The target is an acyl dehydratase from Nevskiales, possibly a single domain of it.

Target sequence: MESTTQRSDVGTALGSYAQAREWIGRRSELRLTDVAVDESRCKLFAALSEDANPAYWDRQWATAQFGAPLAPSGMTMSLIMSLPWKPGGAPNAAPSLAVDVPLPGQTFINVDTDCEFLRPIRWGDHFSVYEEIVDISAEKNTRLGRGHFVTTCMNLLDTKGQLVARLTNVLYRYEAAES

Starting nanobody, numbered sequentially rather than by an antibody scheme: QVQLVESGGGLVQAGGSLRLSCAASGRVLFIKATGWFRQAPGKEREIVGAIRRRDGRTYYADSVRGRVTISRDYAQNTVYLQMNSLKPEDTAVYYCAAVFFVFDDLIDREDMYDYWGQGTQVTVSS

This is the structural model for those sequences.
């Protein structure tokens, strides 16, 4: 927990690029995912996306092919994210280290998300997750204003510590121009 | 968190060919584009060309269009610049550069690149 950090109205930590560079390589604590991968969420997701893949619908076939029915790969982000609320939990827990990086930008926009799927996710799976700050760019000038690209990586690990999926995110922290 | 090393430079006669290599190490999986730039004596550094990782889209500067090709060896994390029909005005230090995010297809814009190699000299004799 960084002491004496000022924050913008949208919750971004304010500071200098020199301070920000010290965050490169910093990792979150390892946390367990809040809920197991379950049949109901997987079927709901597949239904909402109209995905007919038998890995999500045909238990017998999926078990023969993969050892168990699968979660749609599109659910990976939802499996990484904490529940938005829990009894007795902090009401405004920070969603990502990228918001906590001290930078001049008082606002942000997510500009890229990429997910690499290394192993199928099966019903009943539980995971561990940690986030790392991979890089913080030098100052850029874009149509949005002056800012810095913050690249983070969330790593989804199985119970043996093996990587299941990797979600790479790029958040642009910038000084918004007056419109 | 990425180191880039150029190689393959040297002395070549006009009309000749040369292949430069850019070997990347470190956090190479996060590279989204690789560019080749050059700086001739007394001139500003300029783009030669670039390649986007996701789809292999390339950009080539007009001064070299038709004479250069950028290619990639995925297994060895190496990007190549093949230069043909070399001219004395191609004499320069050649740099490779890399970036972790390509904003608005700006692979041709030098100020988007965050990681740079040390450079390799190419000299084209007349």
């Amino acid at each position: 927990m960084e002491s004496t950090t000022q924050r913008s109205d949208v919750g971004t930590a304010l500071g200098s690029y020199a301070q920000a560079r010290e965050w490169i390589g910093r990792r979150s604590e390892l946390r367990l995912t809040d809920v197991a991968v379950d049949e109901s969420r997987c079927k709901l997701f597949a239904a909402l996306s109209e995905d007919a893949n038998p890995a999500y619908w045909d238990r017998q076939w999926a078990t023969a092919q993969f050892g168990a029915p699968l979660a749609p790969s599109g659910m990976t982000m939802s499996l990484i994210m904490s529940l938005p609320w829990k009894p007795g939990g902090a009401p405004n827990a920070a969603p990502s280290l990228a918001v906590d990086v001290p930078l001049p930008g008082q606002t942000f926009i997510n500009v890229d998300t990429d997910c690499e799927f290394l192993r199928p996710i099966r019903w009943g799976d539980h995971f561990s997750v940690y986030e790392e700050i991979v890089d913080i760019s030098a100052e850029k000038n874009t149509r949005l204003g002056r800012g810095h690209f913050v690249t983070t990586c969330m790593n989804l690990l199985d119970t043996k510590g093996q990587l299941v999926a990797r979600l790479t995110n790029v958040l642009y922290r910038y000084e918004a121009a007056e419109s | 968190q990425v180191q880039l090393v150029e190689s393959g430079g040297g002395l070549v006669q006009a009309g000749g060919s040369l292949r430069l290599s850019c070997a990347a190490s470190g956090r190479v999986l996060f590279i989204k584009a690789t560019g080749w730039f050059r700086q001739a004596p007394g001139k500003e550094r300029e783009i030669v060309g670039a390649i986007r990782r996701r789809d292999g889209r390339t950009y080539y500067a007009d001064s070299v269009r038709g004479r250069v090709t950028i290619s990639r060896d995925y297994a060895q994390n190496t990007v190549y610049l093949q230069m043909n029909s070399l001219k004395p005005e191609d004499t320069a230090v050649y740099y490779c550069a890399a970036v972790f995010f390509v904003f608005d297809d700006l692979i041709d814009r030098e100020d988007m690149y965050d990681y740079w190699g040390q450079g390799t000299q190419v000299t084209v004799s007349s």

All structures and binding effects described here are computed predictions, not experimental measurements.

The first variant changes binder CDR2, R to G at position 54. Predicted binding is essentially unchanged. R54 forms a salt bridge with target D114, whereas glycine has no side chain and makes no lasting contact. Elsewhere, binder F103 picks up a contact with target L144. The salt bridge appears dispensable, and the starting sequence remains the working design.

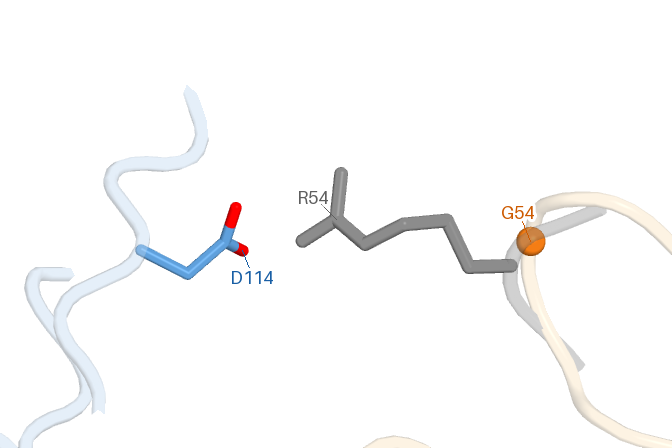
R to G at position 54 beside target D114, with the old side chain in gray, the new residue in orange and the target in blue. The close-ups each come from a single predicted structure, whose polar contacts are dashed; a bond that most other predictions lack is treated as absent in the text.

In CDR1, R to L at position 27 is expected to reduce affinity. The arginine pairs with the carboxylate of target E132, while the uncharged leucine only grazes target V134. That marginal nonpolar contact probably cannot make up for the lost salt bridge, so R27 stays.

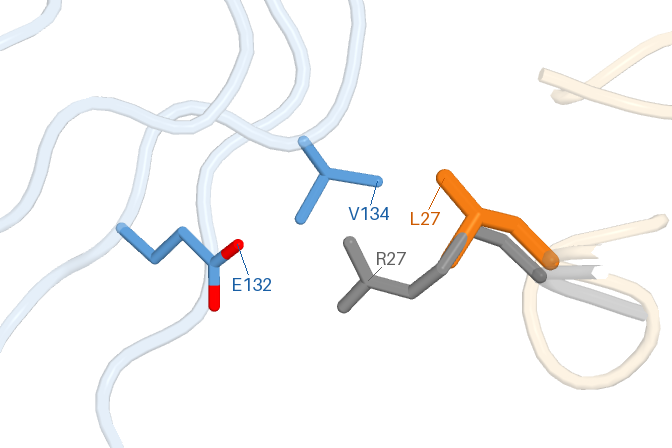
R to L at position 27, with target E132 and V134.

Substituting Y to T at position 115, in CDR3, is predicted to destabilize the complex severely. Y115 rests against target D135 and hydrogen-bonds to it. With threonine, the binder cannot be placed reliably on the target, so there are no new contacts to compare. A small polar side chain may be a poor stand-in for the bulk of the ring. The substitution is dropped.

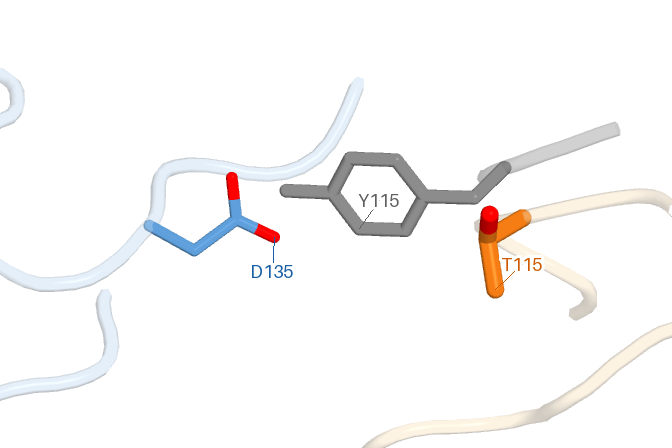
Y to T at position 115, with target D135.

The next variant, F to Y at position 30 in CDR1, leaves predicted binding about where it was. Either ring lies against target V134, C153 and T168, a largely nonpolar patch on the strands. The site seems to accommodate the added hydroxyl without gaining from it. Binder F103 also reaches target L144, but the working design keeps F30.

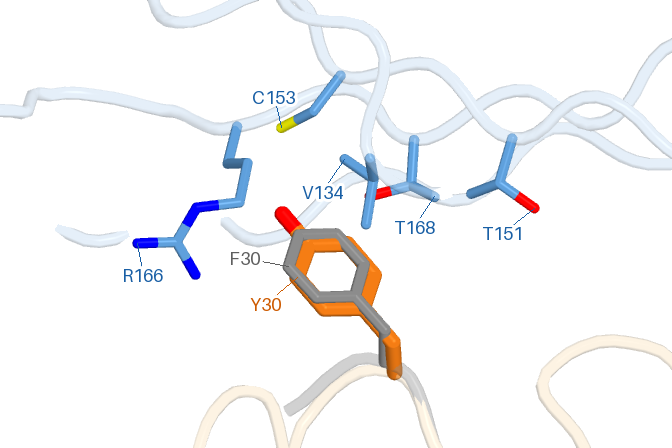
F to Y at position 30, among target V134, T151, C153, R166 and T168.

Also in CDR1, V to T at position 28 has no appreciable effect on predicted affinity. Neither residue makes a persistent contact with the target. The two are similar in shape, and trading a methyl for a hydroxyl plausibly matters little at an unengaged position. V28 is retained.

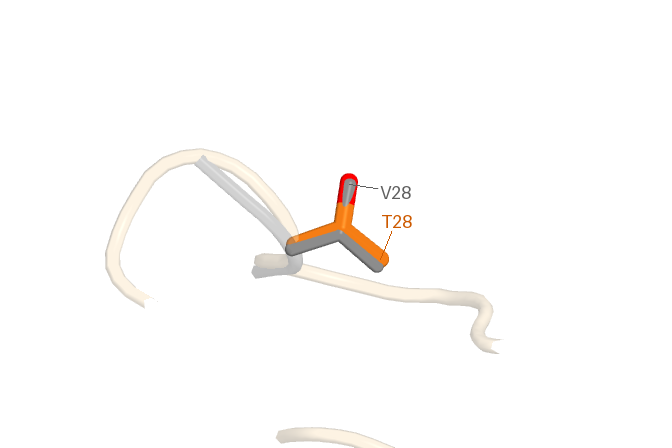
V to T at position 28, with no target residue near enough to draw.

With D to Y at position 111, in CDR3, the nanobody is expected to be a weaker binder. Both residues hydrogen-bond to target K140 through the backbone, so the direct contacts do not explain the difference. One possibility is that aspartate adds a longer-range attraction to the lysine, which neutral tyrosine cannot supply. Binder D111 stays.

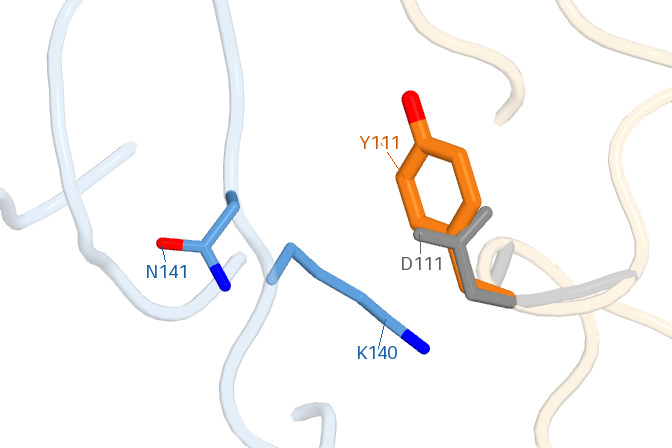
D to Y at position 111, with target K140 and N141.

For F to L at position 101, also in CDR3, predicted binding is reduced. Both side chains sit against target V111, D112, F149 and V170, but the smaller leucine may fit this mostly hydrophobic surface less closely. Binder F100 also loses target V134, while binder R27 gains that contact and binder F103 meets target V111. The working design keeps F101.

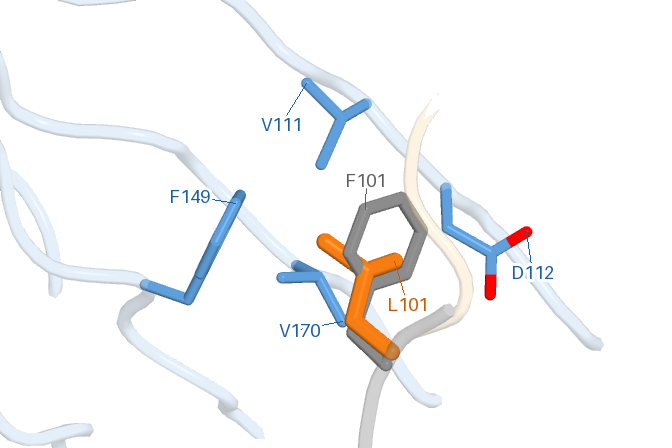
F to L at position 101, with target V111, D112, F149 and V170.

Another CDR3 substitution, D to K at position 111, greatly reduces predicted binding. The aspartate has a backbone hydrogen bond with target K140, but the lysine variant yields no trustworthy bound arrangement and is set aside. Taken with the tyrosine result, this suggests an electrostatic preference: removing negative charge near K140 is costly, and reversing it is more so.

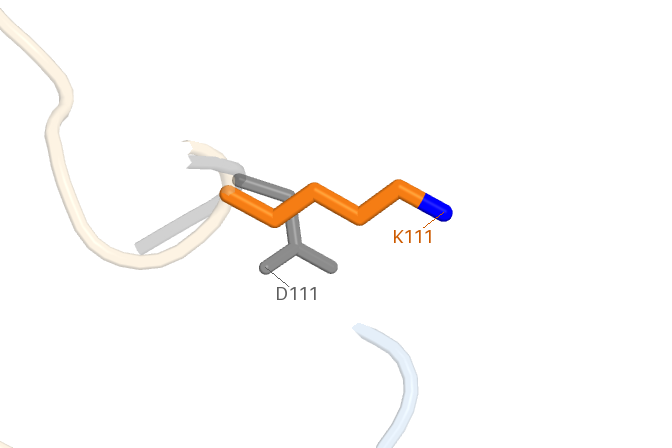
D to K at position 111, with no target residue within drawing range.

Back in CDR1, L to D at position 29 is expected to enhance affinity. Leucine only brushes target R166, whereas aspartate forms a salt bridge with it, giving the positive guanidinium group a complementary partner. Binder F103 also gains contact with target L144, but that contact appears in variants with unchanged predicted binding, so the charge pair is the likelier cause. This variant becomes the working design.

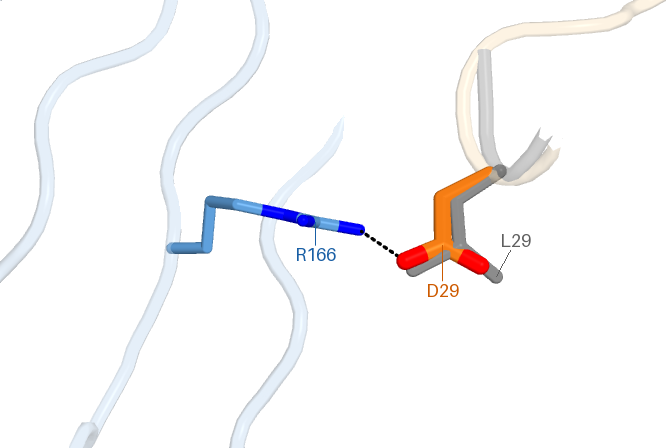
L to D at position 29, with target R166.

On the D29 background, Y to L at position 115 leaves predicted affinity roughly level. Leucine gives up the tyrosine's hydrogen bond and packing with target D135 and finds no steady partner. Other contacts shift: binder F101 trades target V111 and D112 for S137, binder F103 meets target V111, binder D104 settles against target R143, and binder Q1 leaves target I24. These changes may offset one another. The hydrogen bond from position 115 appears inessential here, though Y115 is kept.

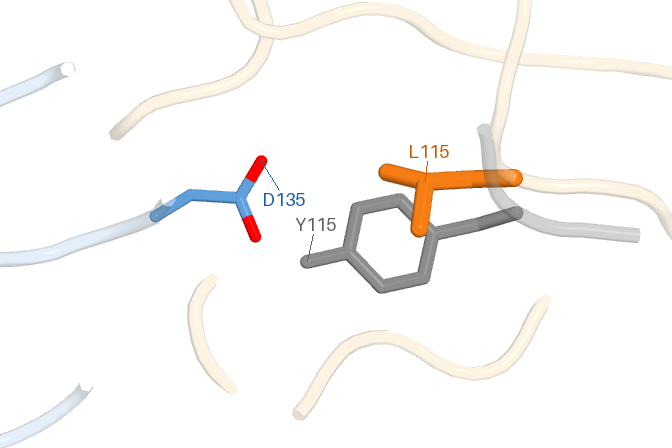
Y to L at position 115, with target D135.

The substitution Y to F at position 115 is predicted to stabilize the complex. Without the hydroxyl, the ring loses its hydrogen bond and only skims target D135. Binder Q1, in the framework, now lies against D135 and hydrogen-bonds to it. A plausible reading is that phenylalanine preserves the ring's bulk while freeing D135 for another partner. A need for nonpolar bulk would also fit leucine being tolerated and threonine not, although the threonine variant lacks D29. F115 joins D29 in the working design.

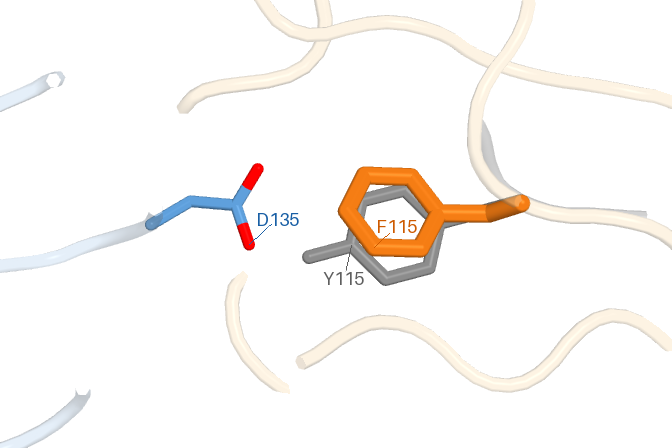
Y to F at position 115, with target D135.

With F to I at position 101, predicted binding is about the same. Isoleucine keeps the ring's contacts with target V111, D112, F149 and V170. Around it, binder F103, D104 and M112 gain packing against target V111, R143 and F149, respectively, which may compensate for the smaller side chain. Leucine touches the same residues yet lowers predicted affinity, so either side-chain branching or the changed background could matter. F101 remains.

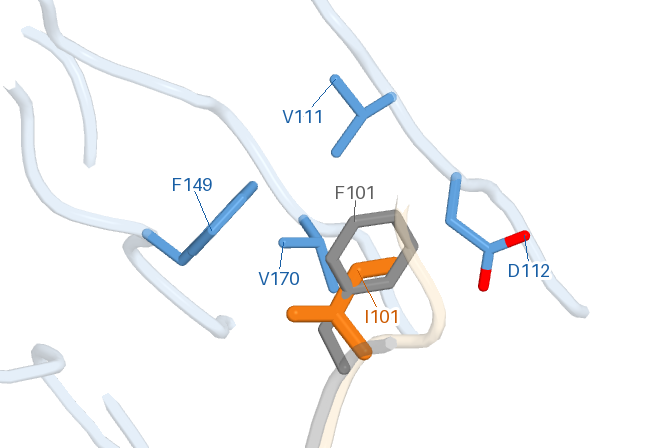
F to I at position 101, with target V111, D112, F149 and V170.

Further along CDR3, R to T at position 109 makes little difference to expected affinity. Arginine has only a glancing contact with target N141, and threonine has none that persists. Neither the length nor the charge of arginine seems important here, and the working design is left as it is.

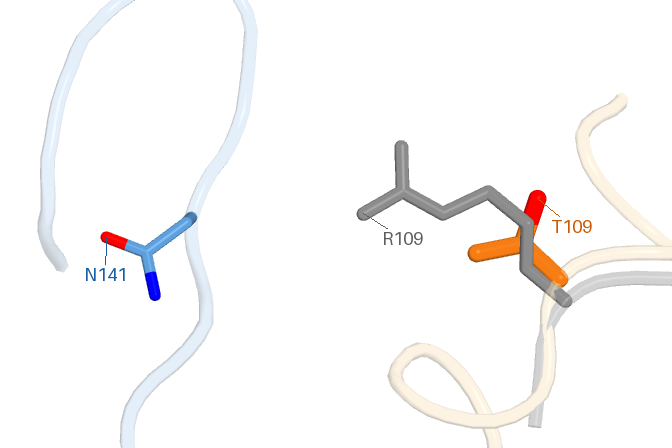
R to T at position 109, with target N141.

In CDR1, D to H at position 29 is predicted to leave the complex about as stable. The salt bridge to target R166 gives way to hydrogen bonds with target E116 and R166, with histidine also resting against the arginine. These interactions appear to stand in for the charge pair, suggesting that engaging R166 matters more than carrying a negative charge. D29 is retained.

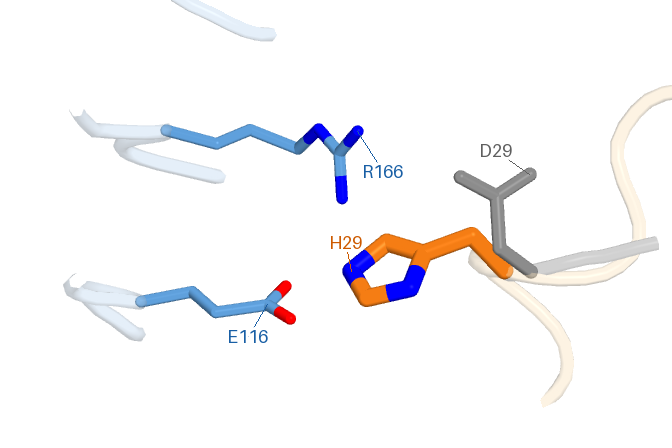
D to H at position 29, with target E116 and R166.

The variant with F to L at position 30 is expected to be a much weaker binder. Leucine still meets target V134 and T168 but no longer reaches C153. Binder F100 loses target V134, and binder R27 loses its salt bridge with target E132, ending up near the like-charged target R166. Since tyrosine is tolerated here, an aromatic ring probably both covers the patch and holds neighboring contacts in place. F30 stays.

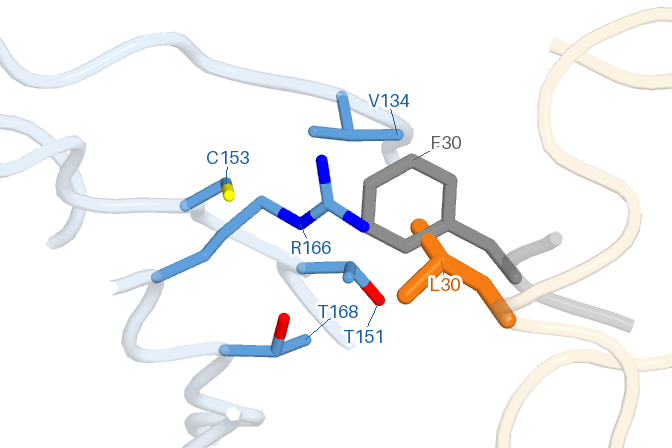
F to L at position 30, among target V134, T151, C153, R166 and T168.

Changing R to V at position 27 reduces predicted binding. Valine cannot form the salt bridge with target E132 and makes only slight contact with target V134. Binder Q1 also stops packing against target D135. As with leucine, the missing charge pair is the likely cause, and the substitution is not carried forward.

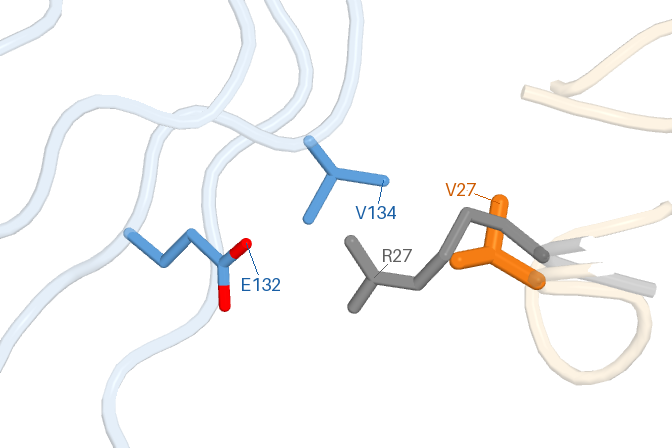
R to V at position 27, with target E132 and V134.

The best design overall carries L to D at position 29 and Y to F at position 115. Its interface is modelled with confidence, and it is expected to be a much stronger binder than the starting nanobody.

Final sequence: QVQLVESGGGLVQAGGSLRLSCAASGRVDFIKATGWFRQAPGKEREIVGAIRRRDGRTYYADSVRGRVTISRDYAQNTVYLQMNSLKPEDTAVYYCAAVFFVFDDLIDREDMYDFWGQGTQVTVSS

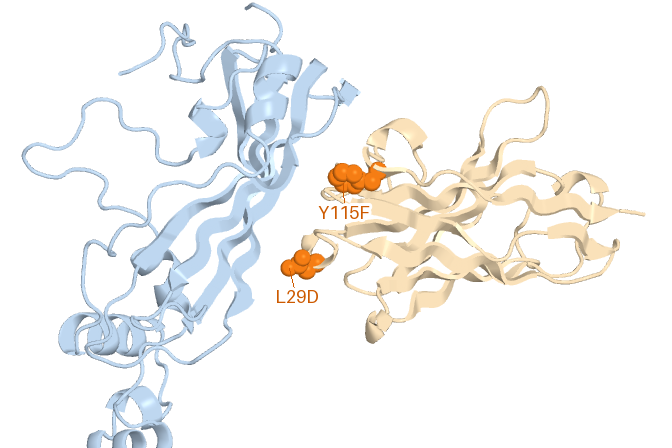
The whole final complex, with the target in pale blue, the binder in pale orange and the substituted side chains D29 and F115 as orange spheres.

Against this target, the predictions favor hydrophobic packing on the strands, bordered by complementary charges. Binder position 30 needs an aromatic ring, F or Y, over target V134, C153 and T168. Position 101 suits phenylalanine against target V111, F149 and V170, with isoleucine tolerated in the final background. Binder F100 and F103 extend this packing, and binder D104 and D114 pair with target R143 and K140, though these four positions are untested.

Around that core, the predictions favor arginine at binder position 27 for target E132, aspartate or histidine at 29 for target R166, and aspartate at 111 near target K140. Phenylalanine does best at 115, perhaps by leaving target D135 available to binder Q1. Binder positions 28, 54 and 109 tolerate the substitutions tried without benefit. The choices to avoid are aliphatic residues at 27, leucine at 101, tyrosine at 111 and, above all, leucine at 30, lysine at 111 and threonine at 115.